Student: The target is the bacterial large ribosomal subunit protein bL21: MKKAVITVAGLQYVVAEGDTINVNRLDADKKSYTFEAMLLIDDKKTTVGTPVVAGSRVVTEVTDAEARGEKVTAIRFKAKKRVTKVRGHKQSLTTLKIKSIA

The starting binder is an antibody Fv: VH: EVQLVQSGAEVKKPGASVKVSCKASGYTFTFFRIHWVRQAPGQGLEWIGGIFPIIGTAKYRQKFQGRVTMTADTSTSTVYMELSSLRSEDTAVYYCARDLEGPGGIILQGTLGVWGQGTLVTVSS VL: DVQVTQSPSSLSASVGDRVTITCRSSQSLLDSDGDNDLSWYLHKPGKAPQLLIYEASNRVSGVPDRFSGSGSGTDFTLTISSLQPEDFATYYCMQDYSSPPTFGQGTKVEIK

Predicted starting complex, target first:
Amino acid sequence: MKKAVITVAGLQYVVAEGDTINVNRLDADKKSYTFEAMLLIDDKKTTVGTPVVAGSRVVTEVTDAEARGEKVTAIRFKAKKRVTKVRGHKQSLTTLKIKSIA
Amino acid sequence: EVQLVQSGAEVKKPGASVKVSCKASGYTFTFFRIHWVRQAPGQGLEWIGGIFPIIGTAKYRQKFQGRVTMTADTSTSTVYMELSSLRSEDTAVYYCARDLEGPGGIILQGTLGVWGQGTLVTVSS
Amino acid sequence: DVQVTQSPSSLSASVGDRVTITCRSSQSLLDSDGDNDLSWYLHKPGKAPQLLIYEASNRVSGVPDRFSGSGSGTDFTLTISSLQPEDFATYYCMQDYSSPPTFGQGTKVEIK
Repeated sequence: MKKAVITVAGLQYVVAEGDTINVNRLDADKKSYTFEAMLLIDDKKTTVGTPVVAGSRVVTEVTDAEARGEKVTAIRFKAKKRVTKVRGHKQSLTTLKIKSIA
Repeated sequence: EVQLVQSGAEVKKPGASVKVSCKASGYTFTFFRIHWVRQAPGQGLEWIGGIFPIIGTAKYRQKFQGRVTMTADTSTSTVYMELSSLRSEDTAVYYCARDLEGPGGIILQGTLGVWGQGTLVTVSS
Repeated sequence: DVQVTQSPSSLSASVGDRVTITCRSSQSLLDSDGDNDLSWYLHKPGKAPQLLIYEASNRVSGVPDRFSGSGSGTDFTLTISSLQPEDFATYYCMQDYSSPPTFGQGTKVEIK
């Protein structure tokens, strides 16, 4: 089963075809987003990007452009401002379905 | 320089558990699977299982299923193998090993390219 | 599980001898990329195993060229063209075509 690691808004996601992921709301209202993979994981071989695997495409479909998340405590990469609240924090999210990985 | 450094030798009684660490350095820790292989005295090499830190999943050989747990701590670049309900036949040298990185930045999953120094676990009454 | 069986289980040889070890698999190890998922390891007491050959025939960087691997499908061979004092060890083949990965029983190469 082929998987990829993509970066969306400074956060990393491990994805496979058919997965649904919730990312921070994307600024552009599009029906589809395509990402380059940092890592392509296949059964026997894993291709490492520098920083991305040239020519790779992770094609996604927007299934919910603005999903409201439940209250959560979020952990973010250092490159983004870390936000931690005692009671949690609702986030505006975009839901993406992974259509293909190549 | 890629290195895998394992924790020191352990002496355990039957029925106890042991947790062996494998600290990785010199590469992007989460991109490579870490495997565990053992050799009992007078025996050949036996694959126990492996963990892929970026996915966070482990696979185990069936005979160890239920007695072995493999975990990864990305903050310390360390993999752990815990083997429970120890028996005298679990006496062995335990090795961690990383997938080979071949030409062109291709990681060959299941080809054991870099090895730790080994950890002797002795199970005796 | 896929079984790999080595032959011989042990052998005695002198420095300078040509040594041949075979590994036979219960099923083909040729994957969809056209690569044979078979590797060869050297193991000495008190030391970690060392990868010599991957994908049946590719020598790891730094491994002396007296080591060569050949074969495809179910039959594989490790050849040491001129045995050196440091080559007395136990040699293992390993398949990683199918989970779980499995080692052969080993071939001990001893000084005659």

How does it sit?

Tutor: Every structure and binding effect here is computed, not measured. H: and L: mark the binder's heavy and light chains, each numbered sequentially; unprefixed residues are the target's.

CDR-H3 runs along a target strand and its adjoining loop, with H:Gly105, H:Ile107 and H:Gln109 making backbone hydrogen bonds to Val48, Thr46 and Lys44. H:Gln109 also hydrogen-bonds to Thr46 and the Asp42 backbone. H:Phe31, H:Phe52, H:Ile54 and H:Ile55 cover a hydrophobic patch of Val5, Leu39, Ile41 and Val48, while L:Asp33 and L:Asp35 form salt bridges with Lys45.

Student: What does H:I54L/H:Q109R/L:D35L do to the interaction?

Tutor: It is predicted to loosen it greatly. H:Ile54 lay against Val5 and Leu39. The other mutations remove a salt bridge to Lys45 and put a positive charge near Lys44, plausibly a poor match for two lysines. No reliable pose emerges to check this.

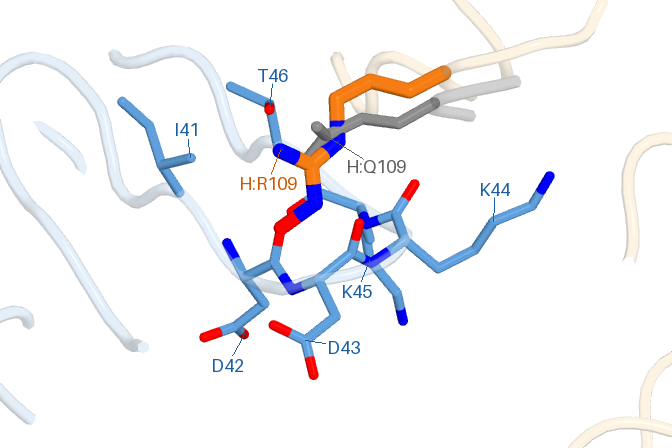
H:Q109R near target Asp42, Lys44 and Thr46, with the old side chain gray, the new one orange and target residues blue. Here and below, any dashes link polar atoms that lie close in one sampled model; the text goes by what most predictions agree on, which may be fewer bonds.

Student: Is H:F31L/L:D37K/L:Y97F stronger, weaker or unchanged?

Tutor: Weaker, by prediction, and its placement is uncertain. Leucine may cover Leu39 and Val48 less fully than H:Phe31 did. L:Asp37 and L:Tyr97 both contacted Lys44, which could repel the incoming lysine.

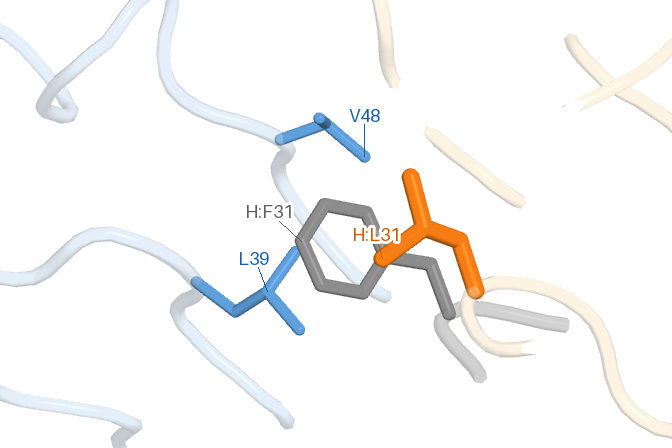
H:F31L beside target Leu39 and Val48.

Student: Does H:P103A/H:I107V/H:Q109R leave affinity intact?

Tutor: No, predicted affinity drops sharply. H:Pro103 had no lasting target contact but may have stiffened the loop, while H:Ile107 and H:Gln109 paired with the target backbone. With three mutations and no dependable structure, the cause stays open.

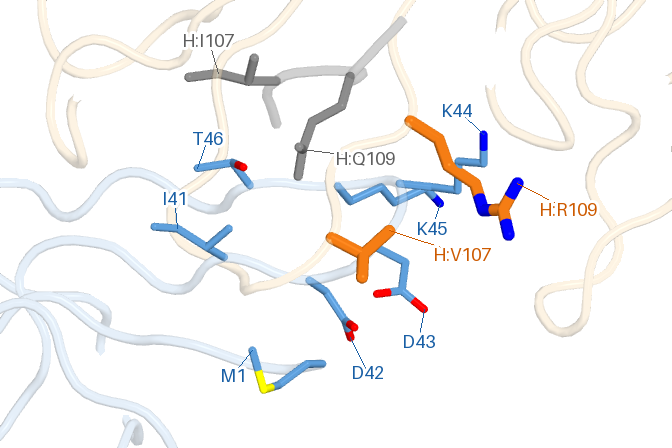
H:Q109R and H:I107V laid onto the earlier pose, near target Ile41 through Thr46.

Student: Imagine the best design so far with H:F52M/H:I106D/L:D33I. How would it compare?

Tutor: Its computed affinity is much lower, with no settled pose. It gives up an aromatic ring against Ile41, a hydrophobic side chain against Lys45 and Thr47, and a salt bridge to Lys45. Any could matter.

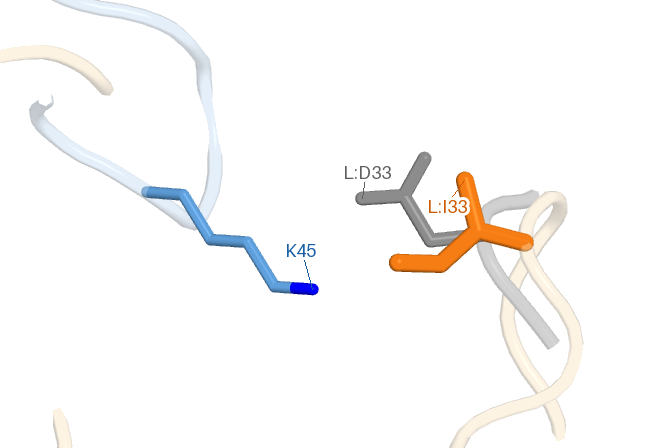
L:D33I laid onto the earlier pose, beside target Lys45.

Student: How does H:I54L/H:I106H/H:Q109D affect the interaction?

Tutor: The modelled interaction is far looser, and the geometry unresolved. Aspartate is shorter than glutamine and its side chain cannot donate a hydrogen bond to the Asp42 backbone. The other mutations may disturb packing around Val5 and Lys45.

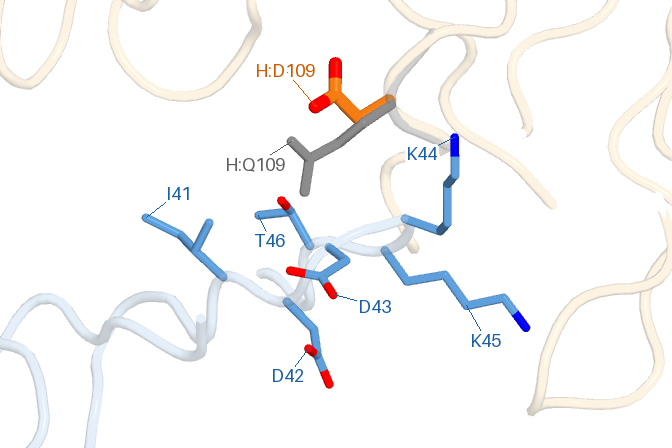
H:Q109D overlaid on the earlier pose, near target Asp42, Lys44 and Thr46.

Student: Where does H:Q109L/L:Y97R belong: stronger, weaker or no change?

Tutor: Much weaker in prediction, with no trustworthy pose. Leucine cannot make glutamine's side-chain hydrogen bonds, and replacing L:Tyr97, whose backbone bonded to Lys44, may bring positive charge too near that lysine.

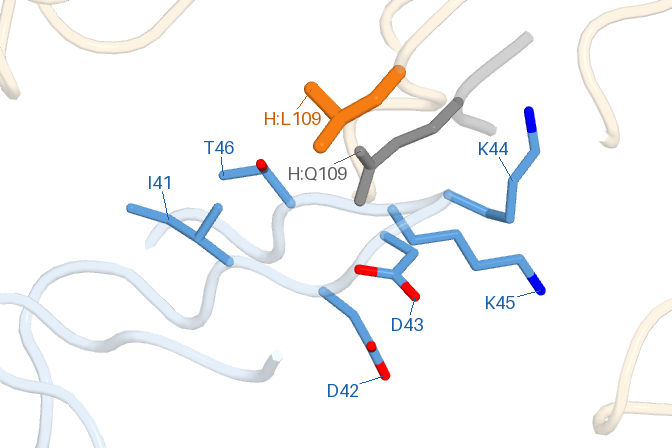
H:Q109L near target Asp42, Lys44 and Thr46.

Student: Is affinity unchanged by H:I55L/H:L108R/L:D96N?

Tutor: No, predicted affinity increases, and all three mutations carry forward. H:Leu55 rests against Lys3, where isoleucine touched Ile41. L:Asn96 keeps the backbone bond to Lys44, and H:Arg108 trades packing against Lys45 for a seemingly unfavorable like charge beside it. Elsewhere, H:Gln109 gains a bond to the Asp43 backbone and H:Ile106 leaves Thr47. The extra bond may help, but the contacts don't clearly explain the gain.

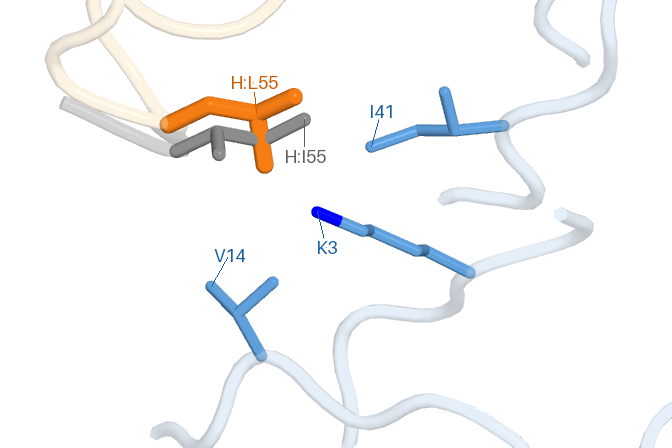
H:I55L among target Lys3, Val14 and Ile41.

Student: Suppose that design also had H:R33T/H:I107L. How would affinity compare?

Tutor: It is expected to be far lower, and the binder cannot be placed reliably. H:Arg33 only grazed Thr46, whereas H:Ile107 lay against Thr46 and Val48. Leucine lacks the beta branching that favors an extended strand, though losing the arginine could also contribute.

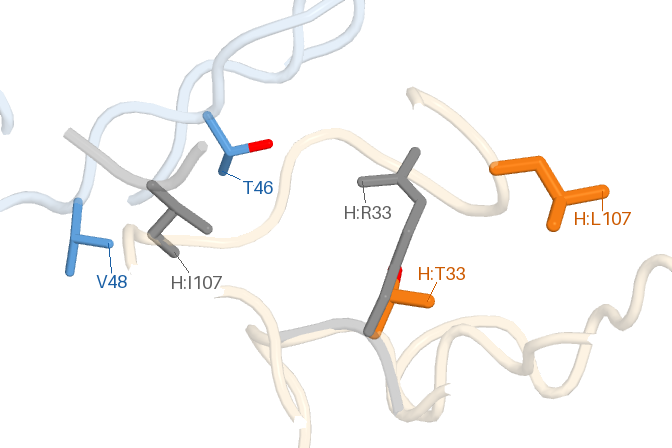
H:I107L and H:R33T laid onto the earlier pose, by target Thr46 and Val48.

Student: What happens to the interaction with H:F52L/H:Q109E/L:Y97Q?

Tutor: It loosens greatly in prediction, leaving no clear pose. Glutamate keeps glutamine's shape but replaces a hydrogen-bond donor with negative charge beside Asp42 and Asp43, a likely mismatch. The rings of H:Phe52, on Ile41, and L:Tyr97, near Lys44, also go.

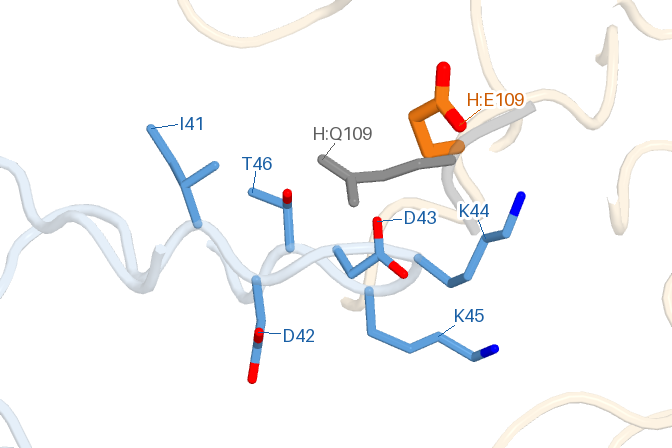
H:Q109E near target Asp42, Asp43 and Lys44.

Student: Would you class H:I106T/H:Q109R as stronger, weaker or the same?

Tutor: As a far weaker predicted binder. H:Thr106 still touches Lys45, and H:Arg108 now packs there too. H:Arg109 keeps the bonds to the backbone from Asp42 to Lys44 and leans on Asp43, but loses the Thr46 bond and Lys45 packing. Those losses, or threonine's smaller hydrophobic surface, may be responsible.

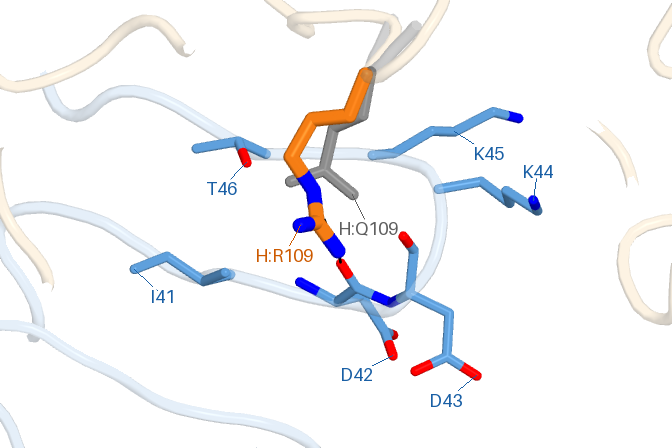
H:Q109R beside target Ile41 through Thr46.

Student: Does affinity hold with H:I54L/H:Q109R?

Tutor: No, computed affinity drops. H:Leu54 keeps Val5 and exchanges Leu39 for Val14. H:Arg109 gains a salt bridge with Asp43 but loses the bonds to Asp42 and Thr46. Neither that bridge nor relief of the like-charge contact at H:Arg108 appears to compensate.

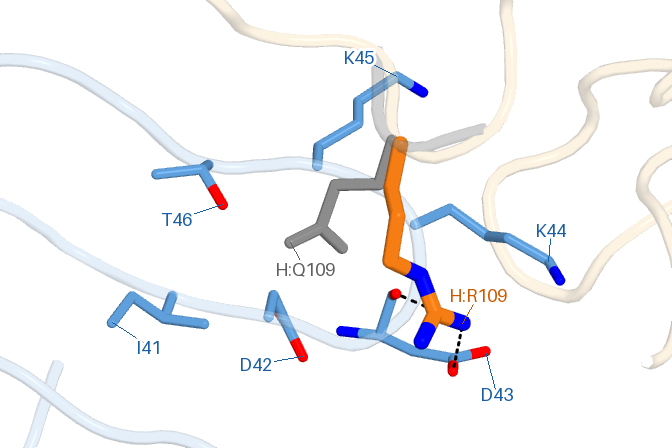
H:Q109R near target Asp42, Asp43 and Thr46.

Student: Picture a version differing only by H:G105S/H:I107V. How does its affinity compare?

Tutor: It is predicted to be higher, making this the best design so far. Both positions keep their backbone bonds. H:Ser105 adds packing against Val48, while the smaller H:Val107 gives up packing against Thr46 and Val48. H:Phe52 and H:Phe32 now reach those two residues, respectively, so valine may make room for the rings. The pair gains even though H:Gln109 loses its Asp42, Asp43 and Lys45 contacts.

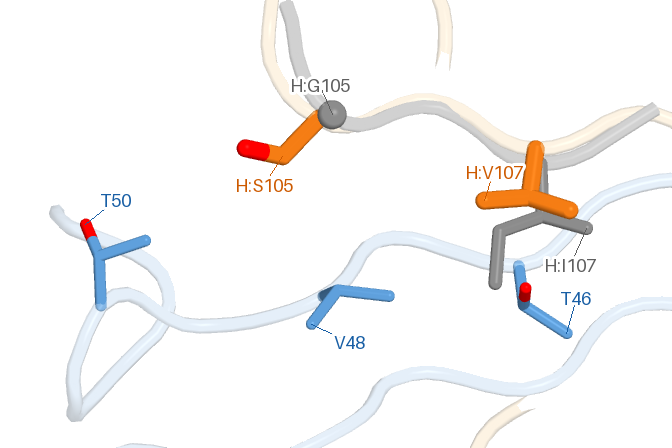
H:I107V and H:G105S along target Thr46, Val48 and Thr50.

Student: What does H:S105A/H:V107H do to the interaction?

Tutor: It is predicted to loosen it severely, with no credible pose. Alanine removes the hydroxyl beside Val48, and bulky histidine may crowd the backbone pairing at Thr46.

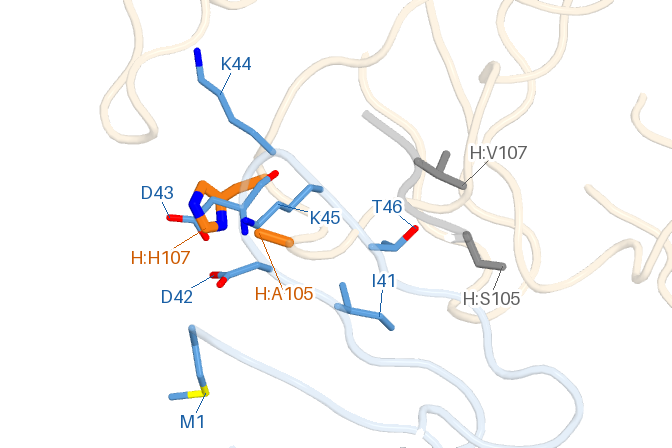
H:V107H and H:S105A overlaid on the earlier pose, near target Ile41 through Thr46.

Student: Stronger, weaker or no change for H:F32L/H:V107I?

Tutor: Far weaker, as modelled. H:Ile107 regains its packing against Thr46 and Val48, and contacts appear elsewhere with Leu39, Val14 and Lys45. However, H:Leu32 fails to hold Val48, H:Ser105 stops packing there, H:Phe52 leaves Thr46 and H:Leu55 leaves Ile41. The aromatic contacts may be worth more than their replacements.

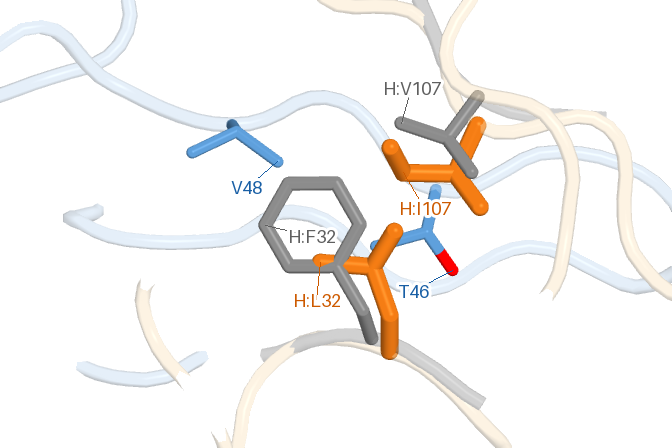
H:V107I and H:F32L by target Thr46 and Val48.

Student: Does H:V107T/L:D37E preserve affinity?

Tutor: No, predicted affinity falls steeply. H:Thr107 keeps the Thr46 backbone bond but puts a hydroxyl where valine had a methyl. In the best design so far, L:Asp37 forms a salt bridge with Lys44, which the longer glutamate hardly contacts. The pose shifts, and H:Phe32 and H:Phe52 lose Val48 and Thr46, suggesting a fit sensitive even to conservative mutations.

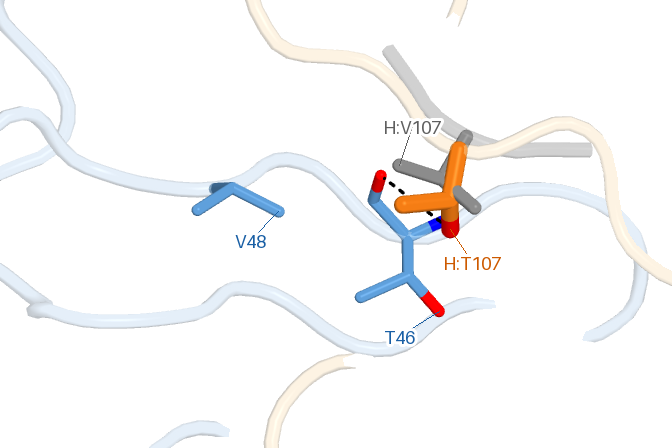
H:V107T beside target Thr46 and Val48.

Student: How would a version with H:F52L/H:S105D compare?

Tutor: Its expected affinity is much lower, and its position uncertain. Leucine may not span Ile41 and Thr46 as the ring did, and aspartate could be costly to bury against hydrophobic Val48.

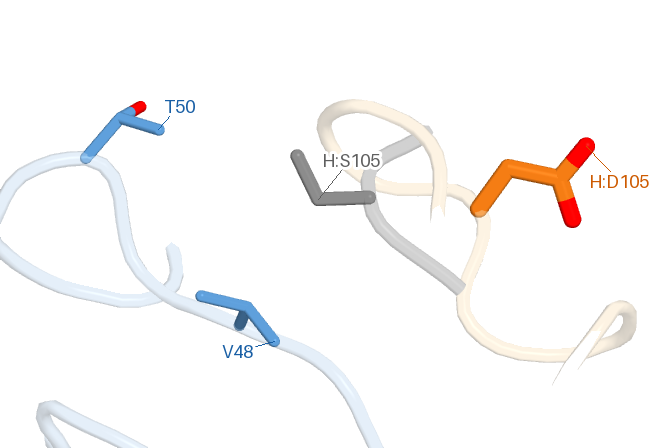
H:S105D laid onto the earlier pose, near target Val48 and Thr50.

Student: How does the interaction respond to H:L55S/H:V107Q?

Tutor: It becomes far looser in prediction, without a convincing pose. Serine removes the hydrophobic side chain that lay against Ile41, and long, polar glutamine may fit poorly opposite Thr46.

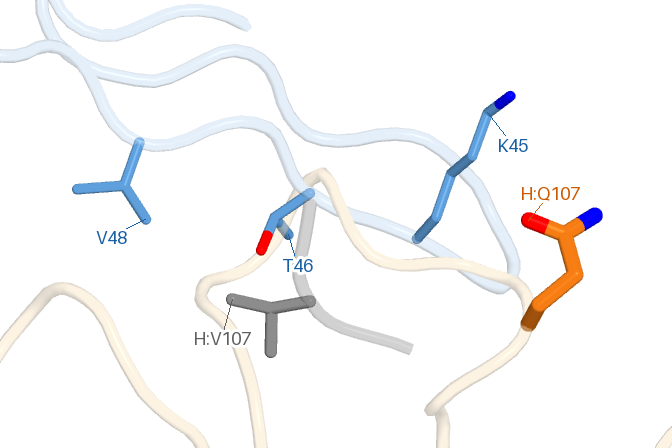
H:V107Q overlaid on the earlier pose, by target Lys45, Thr46 and Val48.

Student: Which design ranks highest overall?

Tutor: The one carrying H:I55L/H:G105S/H:I107V/H:L108R/L:D96N, predicted to bind far better than the start, with a confidently modelled interface: VH: EVQLVQSGAEVKKPGASVKVSCKASGYTFTFFRIHWVRQAPGQGLEWIGGIFPILGTAKYRQKFQGRVTMTADTSTSTVYMELSSLRSEDTAVYYCARDLEGPGSIVRQGTLGVWGQGTLVTVSS VL: DVQVTQSPSSLSASVGDRVTITCRSSQSLLDSDGDNDLSWYLHKPGKAPQLLIYEASNRVSGVPDRFSGSGSGTDFTLTISSLQPEDFATYYCMQNYSSPPTFGQGTKVEIK

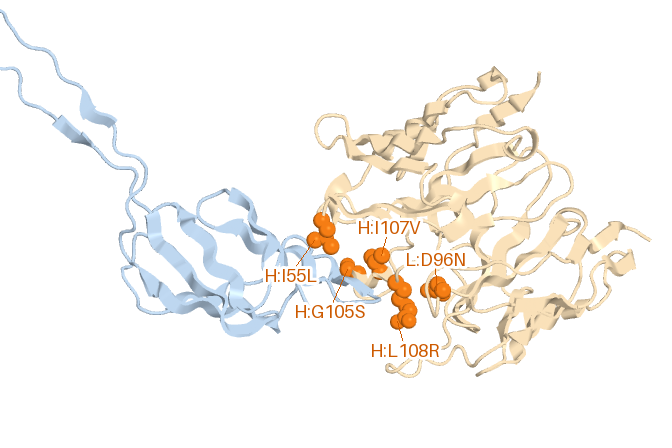
The final complex, with the target pale blue, the binder pale orange and side chains differing from the start as orange spheres.

Student: What does this target want from a binder?

Tutor: Mutations came in groups, so individual preferences are inferences. The predictions favor CDR-H3 backbone pairing with Val48, Thr46 and Lys44, through small H:Ser105, compact, beta-branched H:Val107 and the neutral amide H:Gln109. Around that, they favor aromatic H:Phe31, H:Phe32 and H:Phe52 over Leu39, Val48, Ile41 and Thr46, with aliphatic H:Ile54, H:Leu55 and H:Ile106 against Val5, Ile41 and Lys45. The short acids L:Asp33 and L:Asp37 meet Lys45 and Lys44, and the L:Tyr97 backbone also holds Lys44.

They disfavor variants that replace H:Gln109, shrink those rings, put a bulky or polar residue at H:107, charge H:105, or disturb the aspartates facing the lysines.